# Designing a nanobody against the NUDIX pyrophosphatase YjhB

The target is YjhB, an ADP-ribose pyrophosphatase of the NUDIX family from Kitasatospora.

Target sequence: MHPNPLMPNPPARRVGGVVIAFNEAGDVLMVDPNYKDGWILPGGSAEKDEAPNEAAARHLLIETGLVLDLWELVAVDYAPVGEYPEGLNFVFNGGILKARQVDRIKTGEHLNGHRFVPMTELHEYAQPYQRQRIGQAWEARRDGKGLPLLIKGEPVG

Starting nanobody, the first template: QVQLVESGGGLVQPGGSLRLSCAASGFTSGPTQTNWYRQVPGQGLEWVTSIFSSGSKVYADSVKGRFTVSRDNPKSTVSLQMNSLKPEDTGVYYCMALGGLFGGKSHWGQGTQVTVSS

Predicted starting complex, target first:
């Protein structure tokens, strides 16, 4: 790509990867970070030269001990600057975890815990944008509606 | 076809060292994540360490400071240097790689025995 003369110095963006995974009851895996209010999906920021799927897999492993093949992208969520830097969060399908996998989850040291949260109870645990991110990604995938682009969890269009 | 072959296992005294290797073939591109697991007699598989294509490494608490995972891209190998070995490190060590198009399968080696005994 050649530089765009109308924007020769495009601003940088943070890139992150997060994982939606379920237990066999259909409850979503969430973690409670000690540095943030509310429960969030496992995941985090990519480092230099790290693709978002690798970032998701690395953070998932550190935060939960889970090793999952994160090939299926289910949403991209643009977050404008706020409490955290402006960025793009890539949401990956972690699938349905078997009971043996769930029993072996180990909460990472920078987390207060992990929990499988029923979809109907997300409002009790997650900030609105996290709840919307999870719901929109899952509904679009379930209904075959393509890959949603979100703005802080809200669908565009 | 994707194949993983572990080597380097053996019998060693407590406090000794071993270096395991995992040779990969058949990947169109290298795996995104290569993992070491061990099967301890009478127990299930235990995750030991992972190395990502980015070079990032993660270790189980039970092996931190004693084990080092590394990758030699020209040789398509991932190695596990195991130092200060303890009897509880005894088991069959497997490498497992994640990769593949459209929800690829995990690919496992056949394992190499490590025995730490006096």
């Amino acid at each position: 790509m050649h530089p765009n003369p109308l924007m020769p110095n495009p601003p940088a963006r943070r890139v992150g990867g997060v994982v939606i995974a379920f237990n066999e009851a259909g409850d979503v895996l969430m973690v409670d970070p000690n540095y943030k209010d509310g429960w969030i999906l496992p995941g985090g920021s990519a480092e230099k030269d790290e693709a978002p799927n690798e970032a998701a897999a690395r953070h998932l492993l550190i935060e939960t001990g889970l090793v999952l093949d994160l090939w299926e992208l289910v949403a991209v969520d643009y977050a404008p600057v706020g409490e955290y830097p402006e960025g793009l969060n890539f949401v990956f399908n972690g699938g349905i975890l078997k009971a043996r996998q769930v029993d072996r989850i180990k909460t990472g040291e920078h987390l207060n815990g992990h929990r499988f949260v029923p979809m109907t109870e997300l409002h009790e645990y997650a900030q609105p944008y996290q709840r919307q991110r999870i719901g929109q990604a899952w509904e679009a995938r379930r209904d075959g509606k393509g890959l949603p682009l979100l703005i802080k969890g809200e669908p565009v269009g | 076809q994707v194949q993983l072959v572990e080597s380097g296992g053996g019998l060693v005294q407590p406090g000794g060292s071993l270096r395991l290797s995992c040779a990969a073939s058949g990947f169109t591109s290298g795996p995104t994540q290569t993992n070491w697991y061990r099967q301890v007699p009478g127990q299930g598989l235990e995750w030991v360490t992972s190395i990502f294509s980015s070079g990032s490494k993660v270790y189980a608490d039970s092996v931190k400071g004693r084990f080092t995972v590394s990758r030699d891209n020209p040789k398509s190998t991932v190695s596990l240097q195991m130092n200060s070995l303890k009897p509880e490190d005894t088991g069959v060590y497997y490498c497992m790689a994640l990769g593949g198009l459209f929800g690829g399968k995990s690919h496992w080696g056949q394992g190499t025995q490590v025995t730490v005994s006096s």

The structures described here are computed models, and every change in binding is a prediction, not a measurement.

## N35L + S54N + F102L

This variant changed N35 in CDR1, S54 in CDR2 and F102 in CDR3, and it was expected to reduce affinity. In the template, N35 made only slight contact with the target's V67, the backbone of S54 hydrogen-bonded to the target's E54, and F102 grazed the target's W71. In the variant, L35 packed against V67 and N54 rested on the target's E50, but the backbone bond to E54 was gone and L102 had no lasting contact. The backbone bond from the binder's L45 to the target's R104 was also lost. Perhaps the added packing did not repay the lost hydrogen bonds. The template stayed as it was.

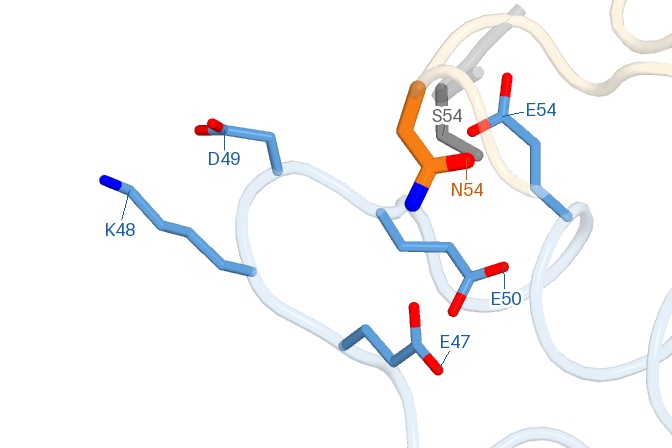
Close-up of S54N, with the old side chain in gray, the new one in orange and the target's E47, K48, D49, E50 and E54 in blue. Each close-up shows one of several predicted models, with close polar atoms joined by dashes; a bond that most other predictions lack is treated as absent in the text.

## F52W + G99K

Here F52 in CDR2 became tryptophan and G99 in CDR3 became lysine. The pair was expected to reduce affinity greatly. F52 had packed against the target's A57 and R58, while G99 lightly touched the target's D69. The model could not place the variant reliably, so its new contacts are unknown. Tryptophan is larger than phenylalanine and may not have fitted the same space, though the pair does not show which change did the harm. The template was kept.

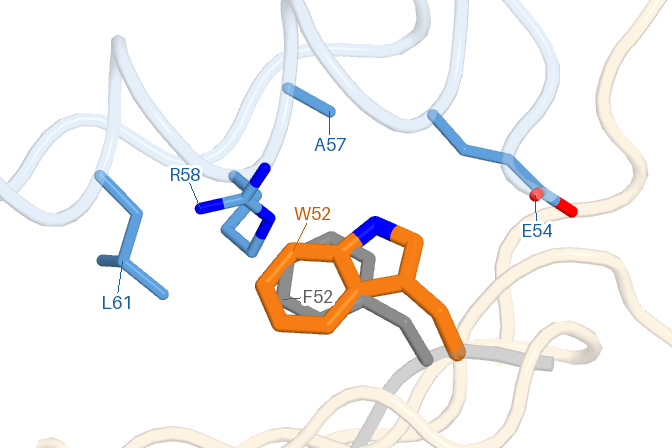
Close-up of F52W, with the target's E54, A57, R58 and L61.

## S106E

A single change in CDR3 replaced a small polar side chain with a negatively charged one. Predicted affinity was essentially unchanged. S106 had no lasting contact with the target, and neither did E106, so a flat result is what the contacts would suggest. The change was not carried forward.

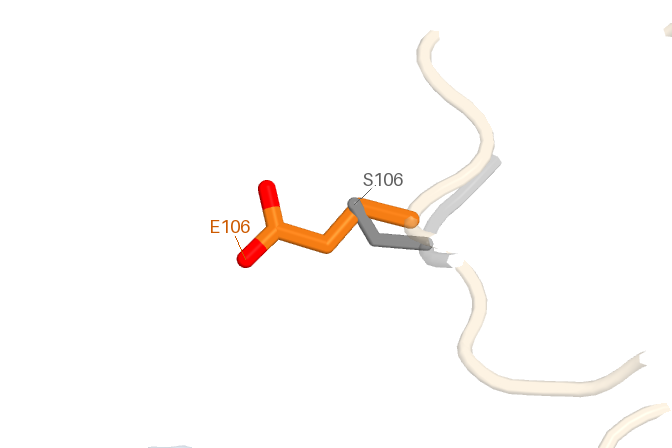
Close-up of S106E, where no target residue is close enough to be drawn.

## Q33M + S53R + V58W

This variant altered CDR1 at Q33 and CDR2 at S53 and V58. It was expected to reduce affinity by a large margin. Q33 had brushed the target's A57, L61, V67 and L68, S53 had hydrogen-bonded to the target's E54, and V58 had packed on the target's L61 and I62. No trustworthy placement emerged for the variant. One possible reason is size, since tryptophan is far bulkier than the valine it replaced, but the three changes cannot be separated. The template was unchanged.

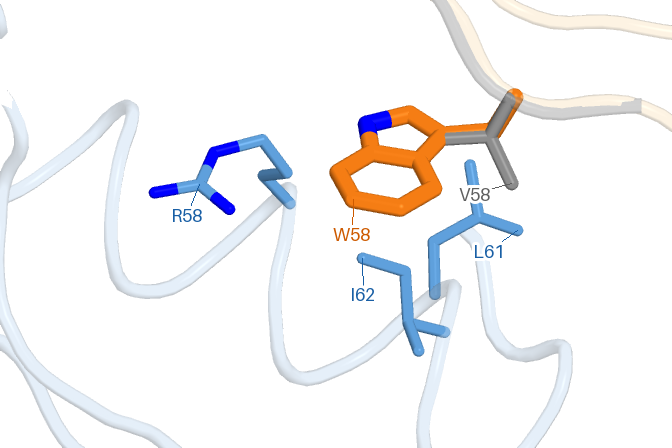
Close-up of V58W, with the variant laid onto the earlier design's pose and the target's R58, L61 and I62 drawn.

## L98E

One change in CDR3 swapped a greasy leucine for a negatively charged glutamate, and a large loss of affinity was predicted. L98 had packed against the target's D69. With glutamate there, the model no longer gave a dependable pose. Because this change was made alone, the loss can be assigned to it. The likely reason is charge: an acid was brought up to an acid, and the two should repel. The template kept L98.

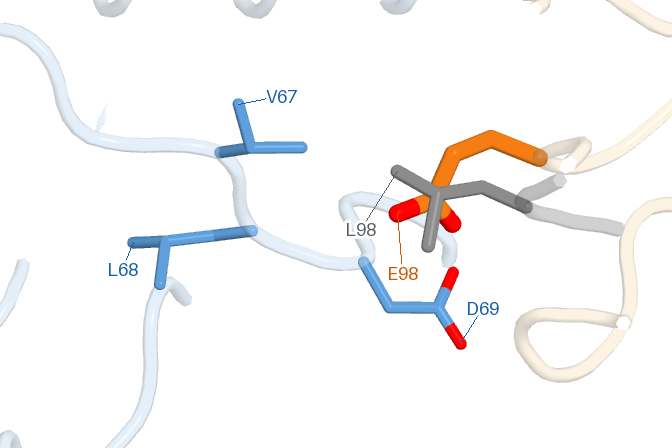
Close-up of L98E, with the target's V67, L68 and D69.

## S50Q + S54V + G99S

Two changes fell in CDR2, at S50 and S54, and one in CDR3, at G99. Together they were expected to reduce affinity strongly. In the template, S50 only grazed the target's L61, the backbone of S54 hydrogen-bonded to the target's E54, and G99 lightly touched the target's D69. The variant's pose was too uncertain to read. These contacts do not explain the result, since valine also has a backbone that could in principle make the bond to E54. The template carried on without the changes.

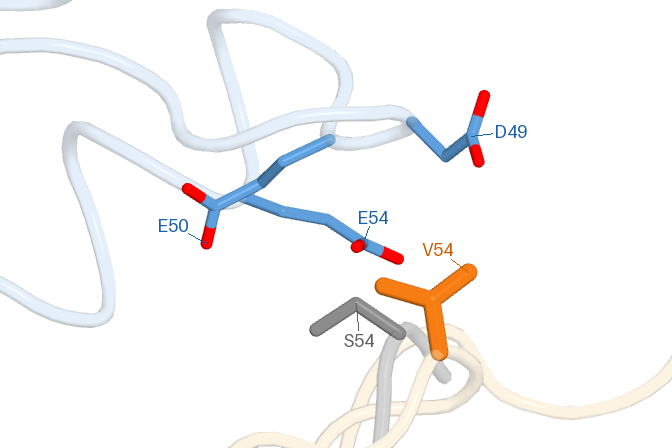
Close-up of S54V, with the variant laid onto the earlier design's pose and the target's D49, E50 and E54 drawn.

## F52Y + V58T + M96V

This variant gave CDR2 a tyrosine at F52 and a threonine at V58, and gave CDR3 a valine at M96. The prediction was a large drop in affinity. F52 had packed on the target's A57 and R58, V58 on the target's L61 and I62, and M96 had made slight contact with the target's V67. The model lost confidence in where the binder sat. Both CDR2 changes added a hydroxyl group beside a largely greasy surface, which may have been unfavorable, but neither was tested alone. The template remained in place.

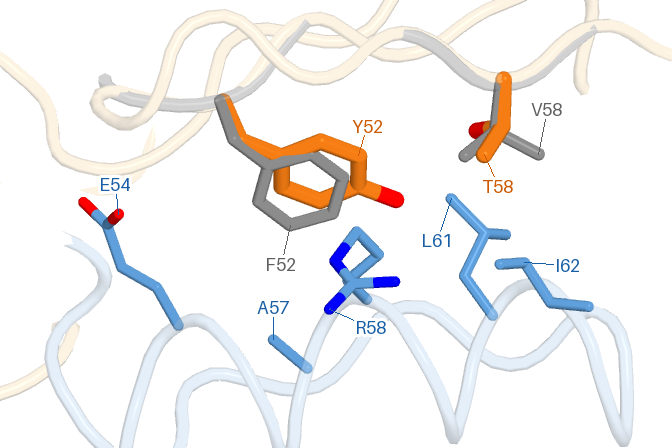
Close-up of F52Y and V58T, with the variant laid onto the earlier design's pose and the target's E54, A57, R58, L61 and I62 drawn.

## S50K + F102Y + G103L

Here S50 in CDR2 became lysine, while F102 and G103 in CDR3 became tyrosine and leucine. Affinity was expected to fall sharply. All three positions had been at the edge of contact: S50 near the target's L61, F102 near W71, and G103 near D69 and W71. The variant had no reliable pose. A charged lysine facing greasy L61 is a plausible cause, though the other two changes could have contributed. The template was retained.

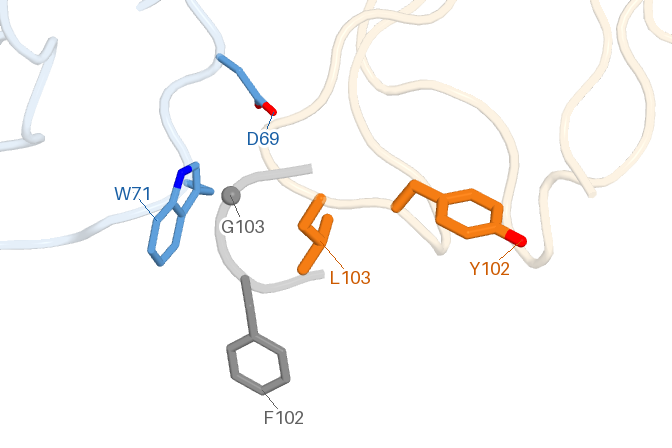
Close-up of G103L and F102Y, with the variant laid onto the earlier design's pose and the target's D69 and W71 drawn.

## S50W + S53N + G99E

Two CDR2 changes, at S50 and S53, were joined to one in CDR3 at G99, and the result was expected to reduce affinity greatly. This time the pose could be read. W50 packed broadly on the target's A57, R58, L61 and V67, where S50 had only grazed L61. F52 gained packing on the target's E54 but lost it on R58. S53 had hydrogen-bonded to E54, and N53 had no lasting contact. The backbone bonds from S54 to E54 and from L45 to the target's R104 also disappeared, while E99 touched D69 as lightly as G99 had. The large aromatic ring may have gained its packing at the expense of the polar contacts. The template did not change.

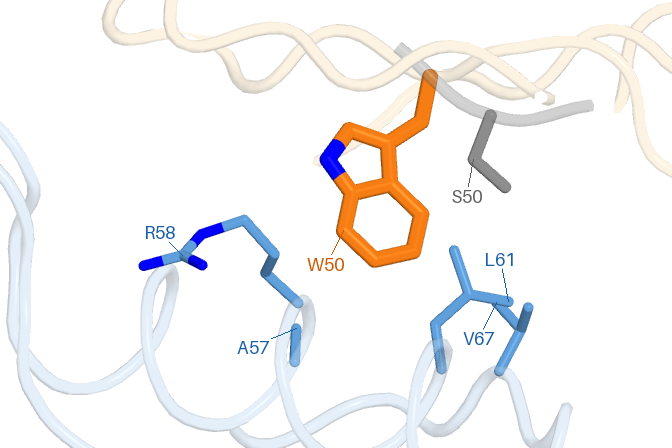
Close-up of S50W, with the target's A57, R58, L61 and V67.

## G103L

This CDR3 change had appeared earlier in a group and was now made alone. It was expected to leave affinity about where it was. G103 lightly touched the target's D69 and W71, and L103 did the same. Leucine's extra greasy surface apparently found nothing more to pack against. The change was not adopted.

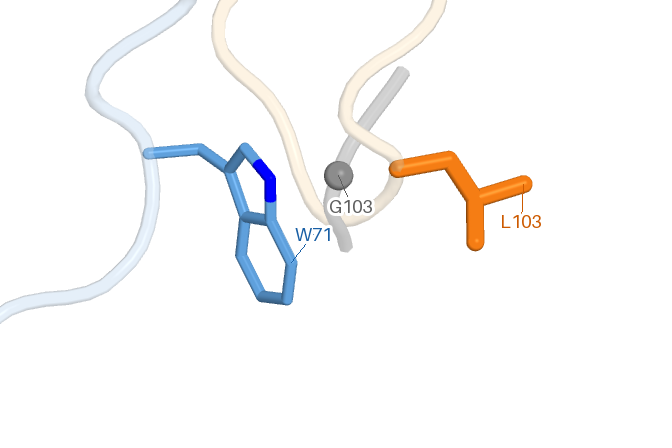
Close-up of G103L, with the target's W71.

## F52L + S56T + G103K

This variant changed F52 and S56 in CDR2 and G103 in CDR3, and a large reduction in affinity was predicted. F52 had packed on the target's A57 and R58, S56 had brushed the target's E47, E50 and R58, and G103 had touched the target's D69 and W71. No pose could be trusted for the variant. Leucine is greasy but lacks an aromatic ring, which may matter beside R58, although the three changes remain entangled. The template was left alone.

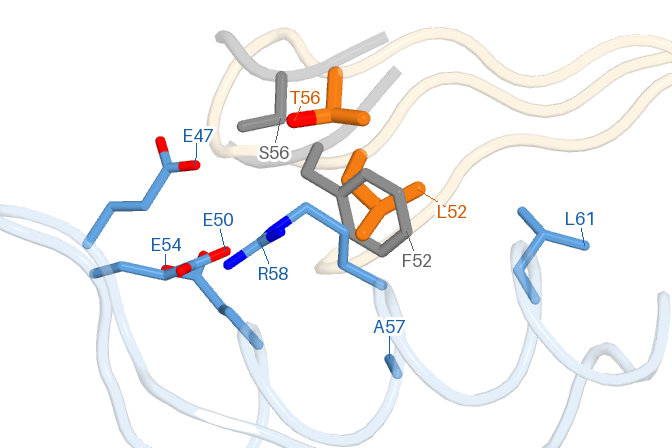
Close-up of F52L and S56T, with the target's E47, E50, E54, A57, R58 and L61.

## T32R

A single change in CDR1 replaced a small polar threonine with a long, positively charged arginine. It was expected to enhance affinity. T32 had only skimmed the target's N53 and E54, whereas R32 formed a salt bridge with the target's D69. F52 also gained packing on E54. The attraction between opposite charges is the probable source of the gain, and no other change shares the credit. T32R was carried forward into the new template.

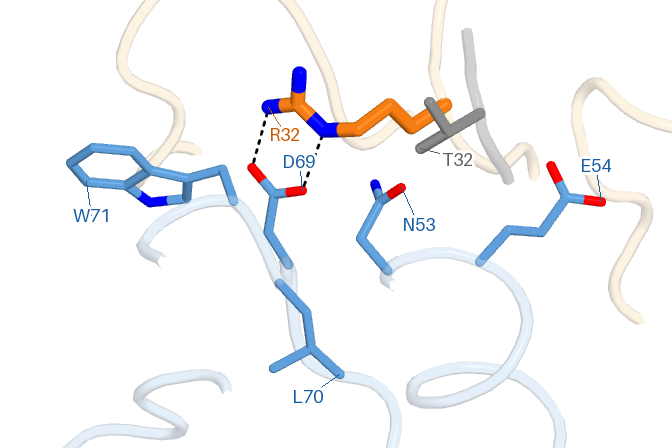
Close-up of T32R, with the target's N53, E54, D69, L70 and W71.

## L101A + F102S + S106E

Three CDR3 changes were added to the template carrying R32, and together they were expected to enhance affinity further. L101 and S106 had no lasting contact with the target, and nor did A101 and E106. F102 had lightly touched the target's W71, a contact that S102 gave up. The one gain was elsewhere, where F52 now packed on the target's L61. The contacts do not clearly explain the improvement. S106E alone had made no difference in the earlier template, but that does not show which change helped here. All three were carried forward.

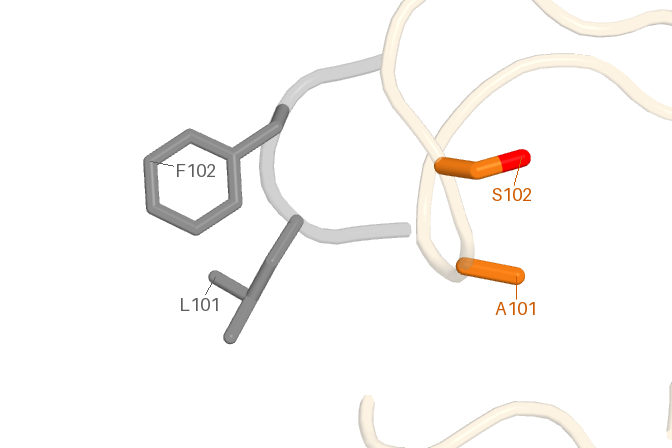
Close-up of F102S and L101A, with the old binder laid onto the new pose and no target residue close enough to be drawn.

## S50V + S56K

Both of these changes lay in CDR2, and the pair was expected to enhance affinity. S50 had barely reached the target's L61, while V50 packed against it. S56 had brushed the target's E50 and R58, while K56 packed on E47, E50 and R58 and formed a salt bridge with E47. F52 lost its packing on L61. A greasy side chain beside leucine and a positive one among acids are both sensible matches, but the pair does not divide the credit. Both changes joined the template.

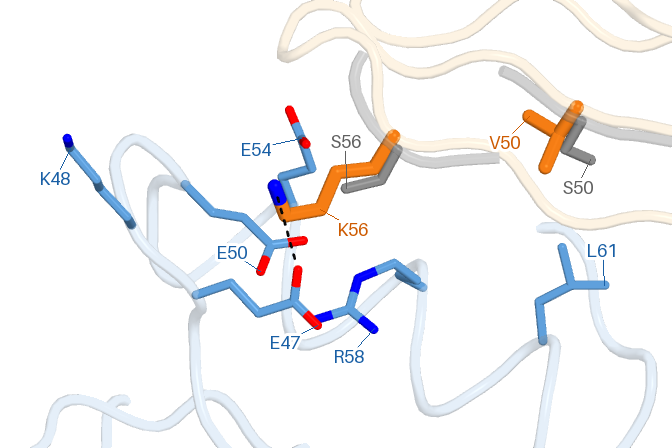
Close-up of S56K and S50V, with the target's E47, K48, E50, E54, R58 and L61.

## V50K + S53G

This variant placed lysine at V50 and glycine at S53, both in CDR2. It was expected to reduce affinity greatly. V50 had packed on the target's L61, and S53 had hydrogen-bonded to the target's E54. The model could not settle the variant's position. Glycine has no side chain with which to replace serine's bond, and lysine is a poor match for L61, so either change could have done the damage. The template kept V50 and S53.

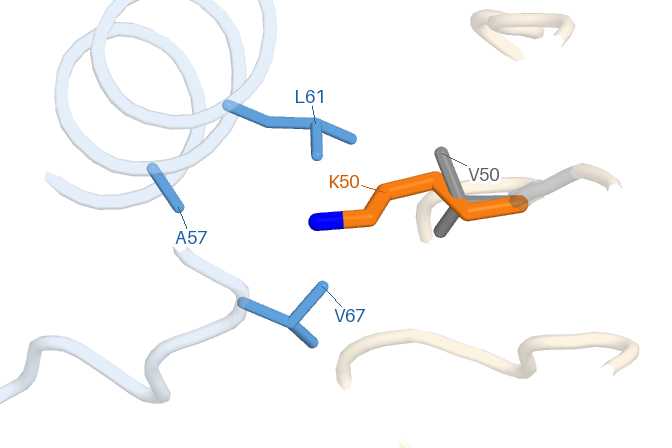
Close-up of V50K, with the variant laid onto the earlier design's pose and the target's A57, L61 and V67 drawn.

## R32E + Q33K

Two neighboring CDR1 residues were changed, reversing the charge at R32 and adding one at Q33. Predicted affinity fell by a wide margin. R32 had held its salt bridge with the target's D69, and the side chain of Q33 had hydrogen-bonded to the backbone of the target's L68. The variant gave no dependable pose. Glutamate at 32 would be expected to repel D69, though the contribution of Q33K is unknown. The template was not altered.

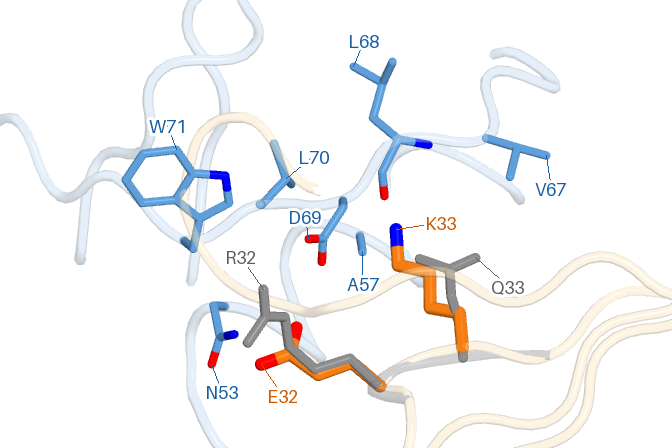
Close-up of Q33K and R32E, with the variant laid onto the earlier design's pose and the target's N53, A57, V67, L68, D69, L70 and W71 drawn.

## R32H + S54Y

Histidine replaced R32 in CDR1, and tyrosine replaced S54 in CDR2. The pair was expected to reduce affinity greatly. H32 still reached the target's D69, with a hydrogen bond and some packing, but the salt bridge was gone. S54 had bonded to the target's E54 through both its backbone and its side chain, whereas Y54 only packed on E54. Swapping these polar contacts for packing was probably a poor trade, though the share of each change is unclear. The template kept both residues.

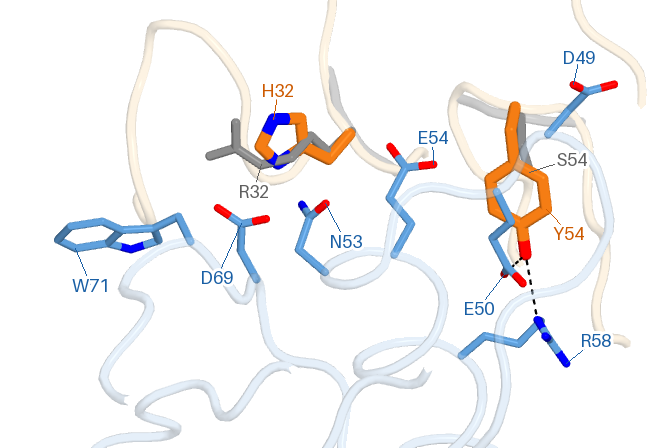
Close-up of S54Y and R32H, with the target's D49, E50, N53, E54, R58, D69 and W71.

## L98I

This single CDR3 change exchanged two greasy side chains of nearly equal size but different shape. Even so, it was expected to reduce affinity greatly. I98 packed on the target's L68 and D69 just as L98 had. The differences lay elsewhere: V50 lost its packing on the target's L61, F52 lost R58, and S53 lost its hydrogen bond to E54. R32 gained packing on W71, and K56 gained a salt bridge with E50. The difference in shape may have shifted the binder slightly, but the contacts at 98 itself do not show why. L98 was retained.

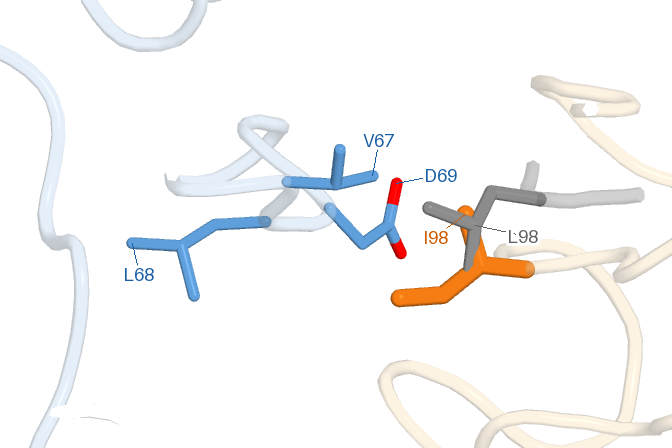
Close-up of L98I, with the target's V67, L68 and D69.

## The final design

The best design was the template formed by S50V + S56K, which also carried T32R, L101A, F102S and S106E. Its predicted affinity was far higher than that of the starting nanobody, and its modelled interface was confident.

Final sequence: QVQLVESGGGLVQPGGSLRLSCAASGFTSGPRQTNWYRQVPGQGLEWVTVIFSSGKKVYADSVKGRFTVSRDNPKSTVSLQMNSLKPEDTGVYYCMALGGASGGKEHWGQGTQVTVSS

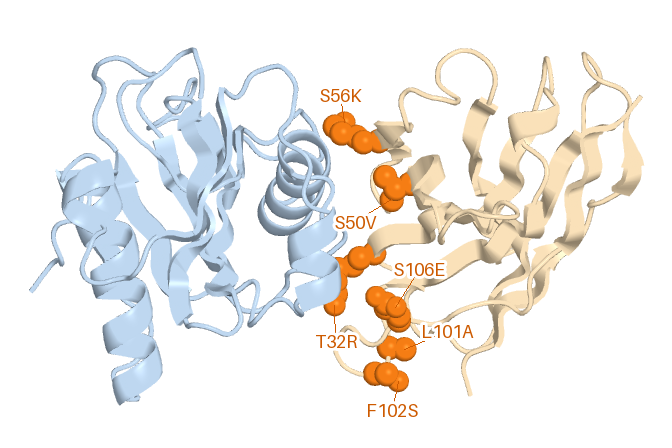
The whole final complex, with the target in pale blue, the binder in pale orange and the side chains that differ from the start shown as orange spheres.

## What this target wants from a binder

The predictions favor a binder that matches two kinds of surface: a greasy patch around the target's A57, L61 and I62, and the acids E47, E50, E54 and D69 around it.

The clearest lesson is at position 32, where arginine alone improved the prediction by pairing with D69. Glutamate and histidine there both accompanied large losses, each alongside a second change. Positive charge also seems to suit position 56, where lysine met E47, although it arrived together with S50V. Lysines at 99 and 103 came only in groups that fared badly, so a positive charge near an acid is no guarantee.

Facing the greasy patch, the predictions favor valine at 50, phenylalanine at 52 and valine at 58. Lysine at 50 appeared in two variants with large losses, and glutamine and tryptophan in one each. Every replacement tried at 52 or 58 also accompanied a large loss, but always in company, so those lessons are suggestive only.

Small serines at 53 and 54 are worth keeping for their hydrogen bonds to E54, and glutamine at 33 for its bond to the backbone of L68. No replacement at these three positions came with a gain, though none was tested alone.

Leucine at 98 has firmer support, since glutamate and even isoleucine were each predicted to be much worse as single changes. An acid facing D69 is the plainest thing to avoid there. Residues 101, 102 and 106 touch little or nothing, and their joint benefit remains unexplained.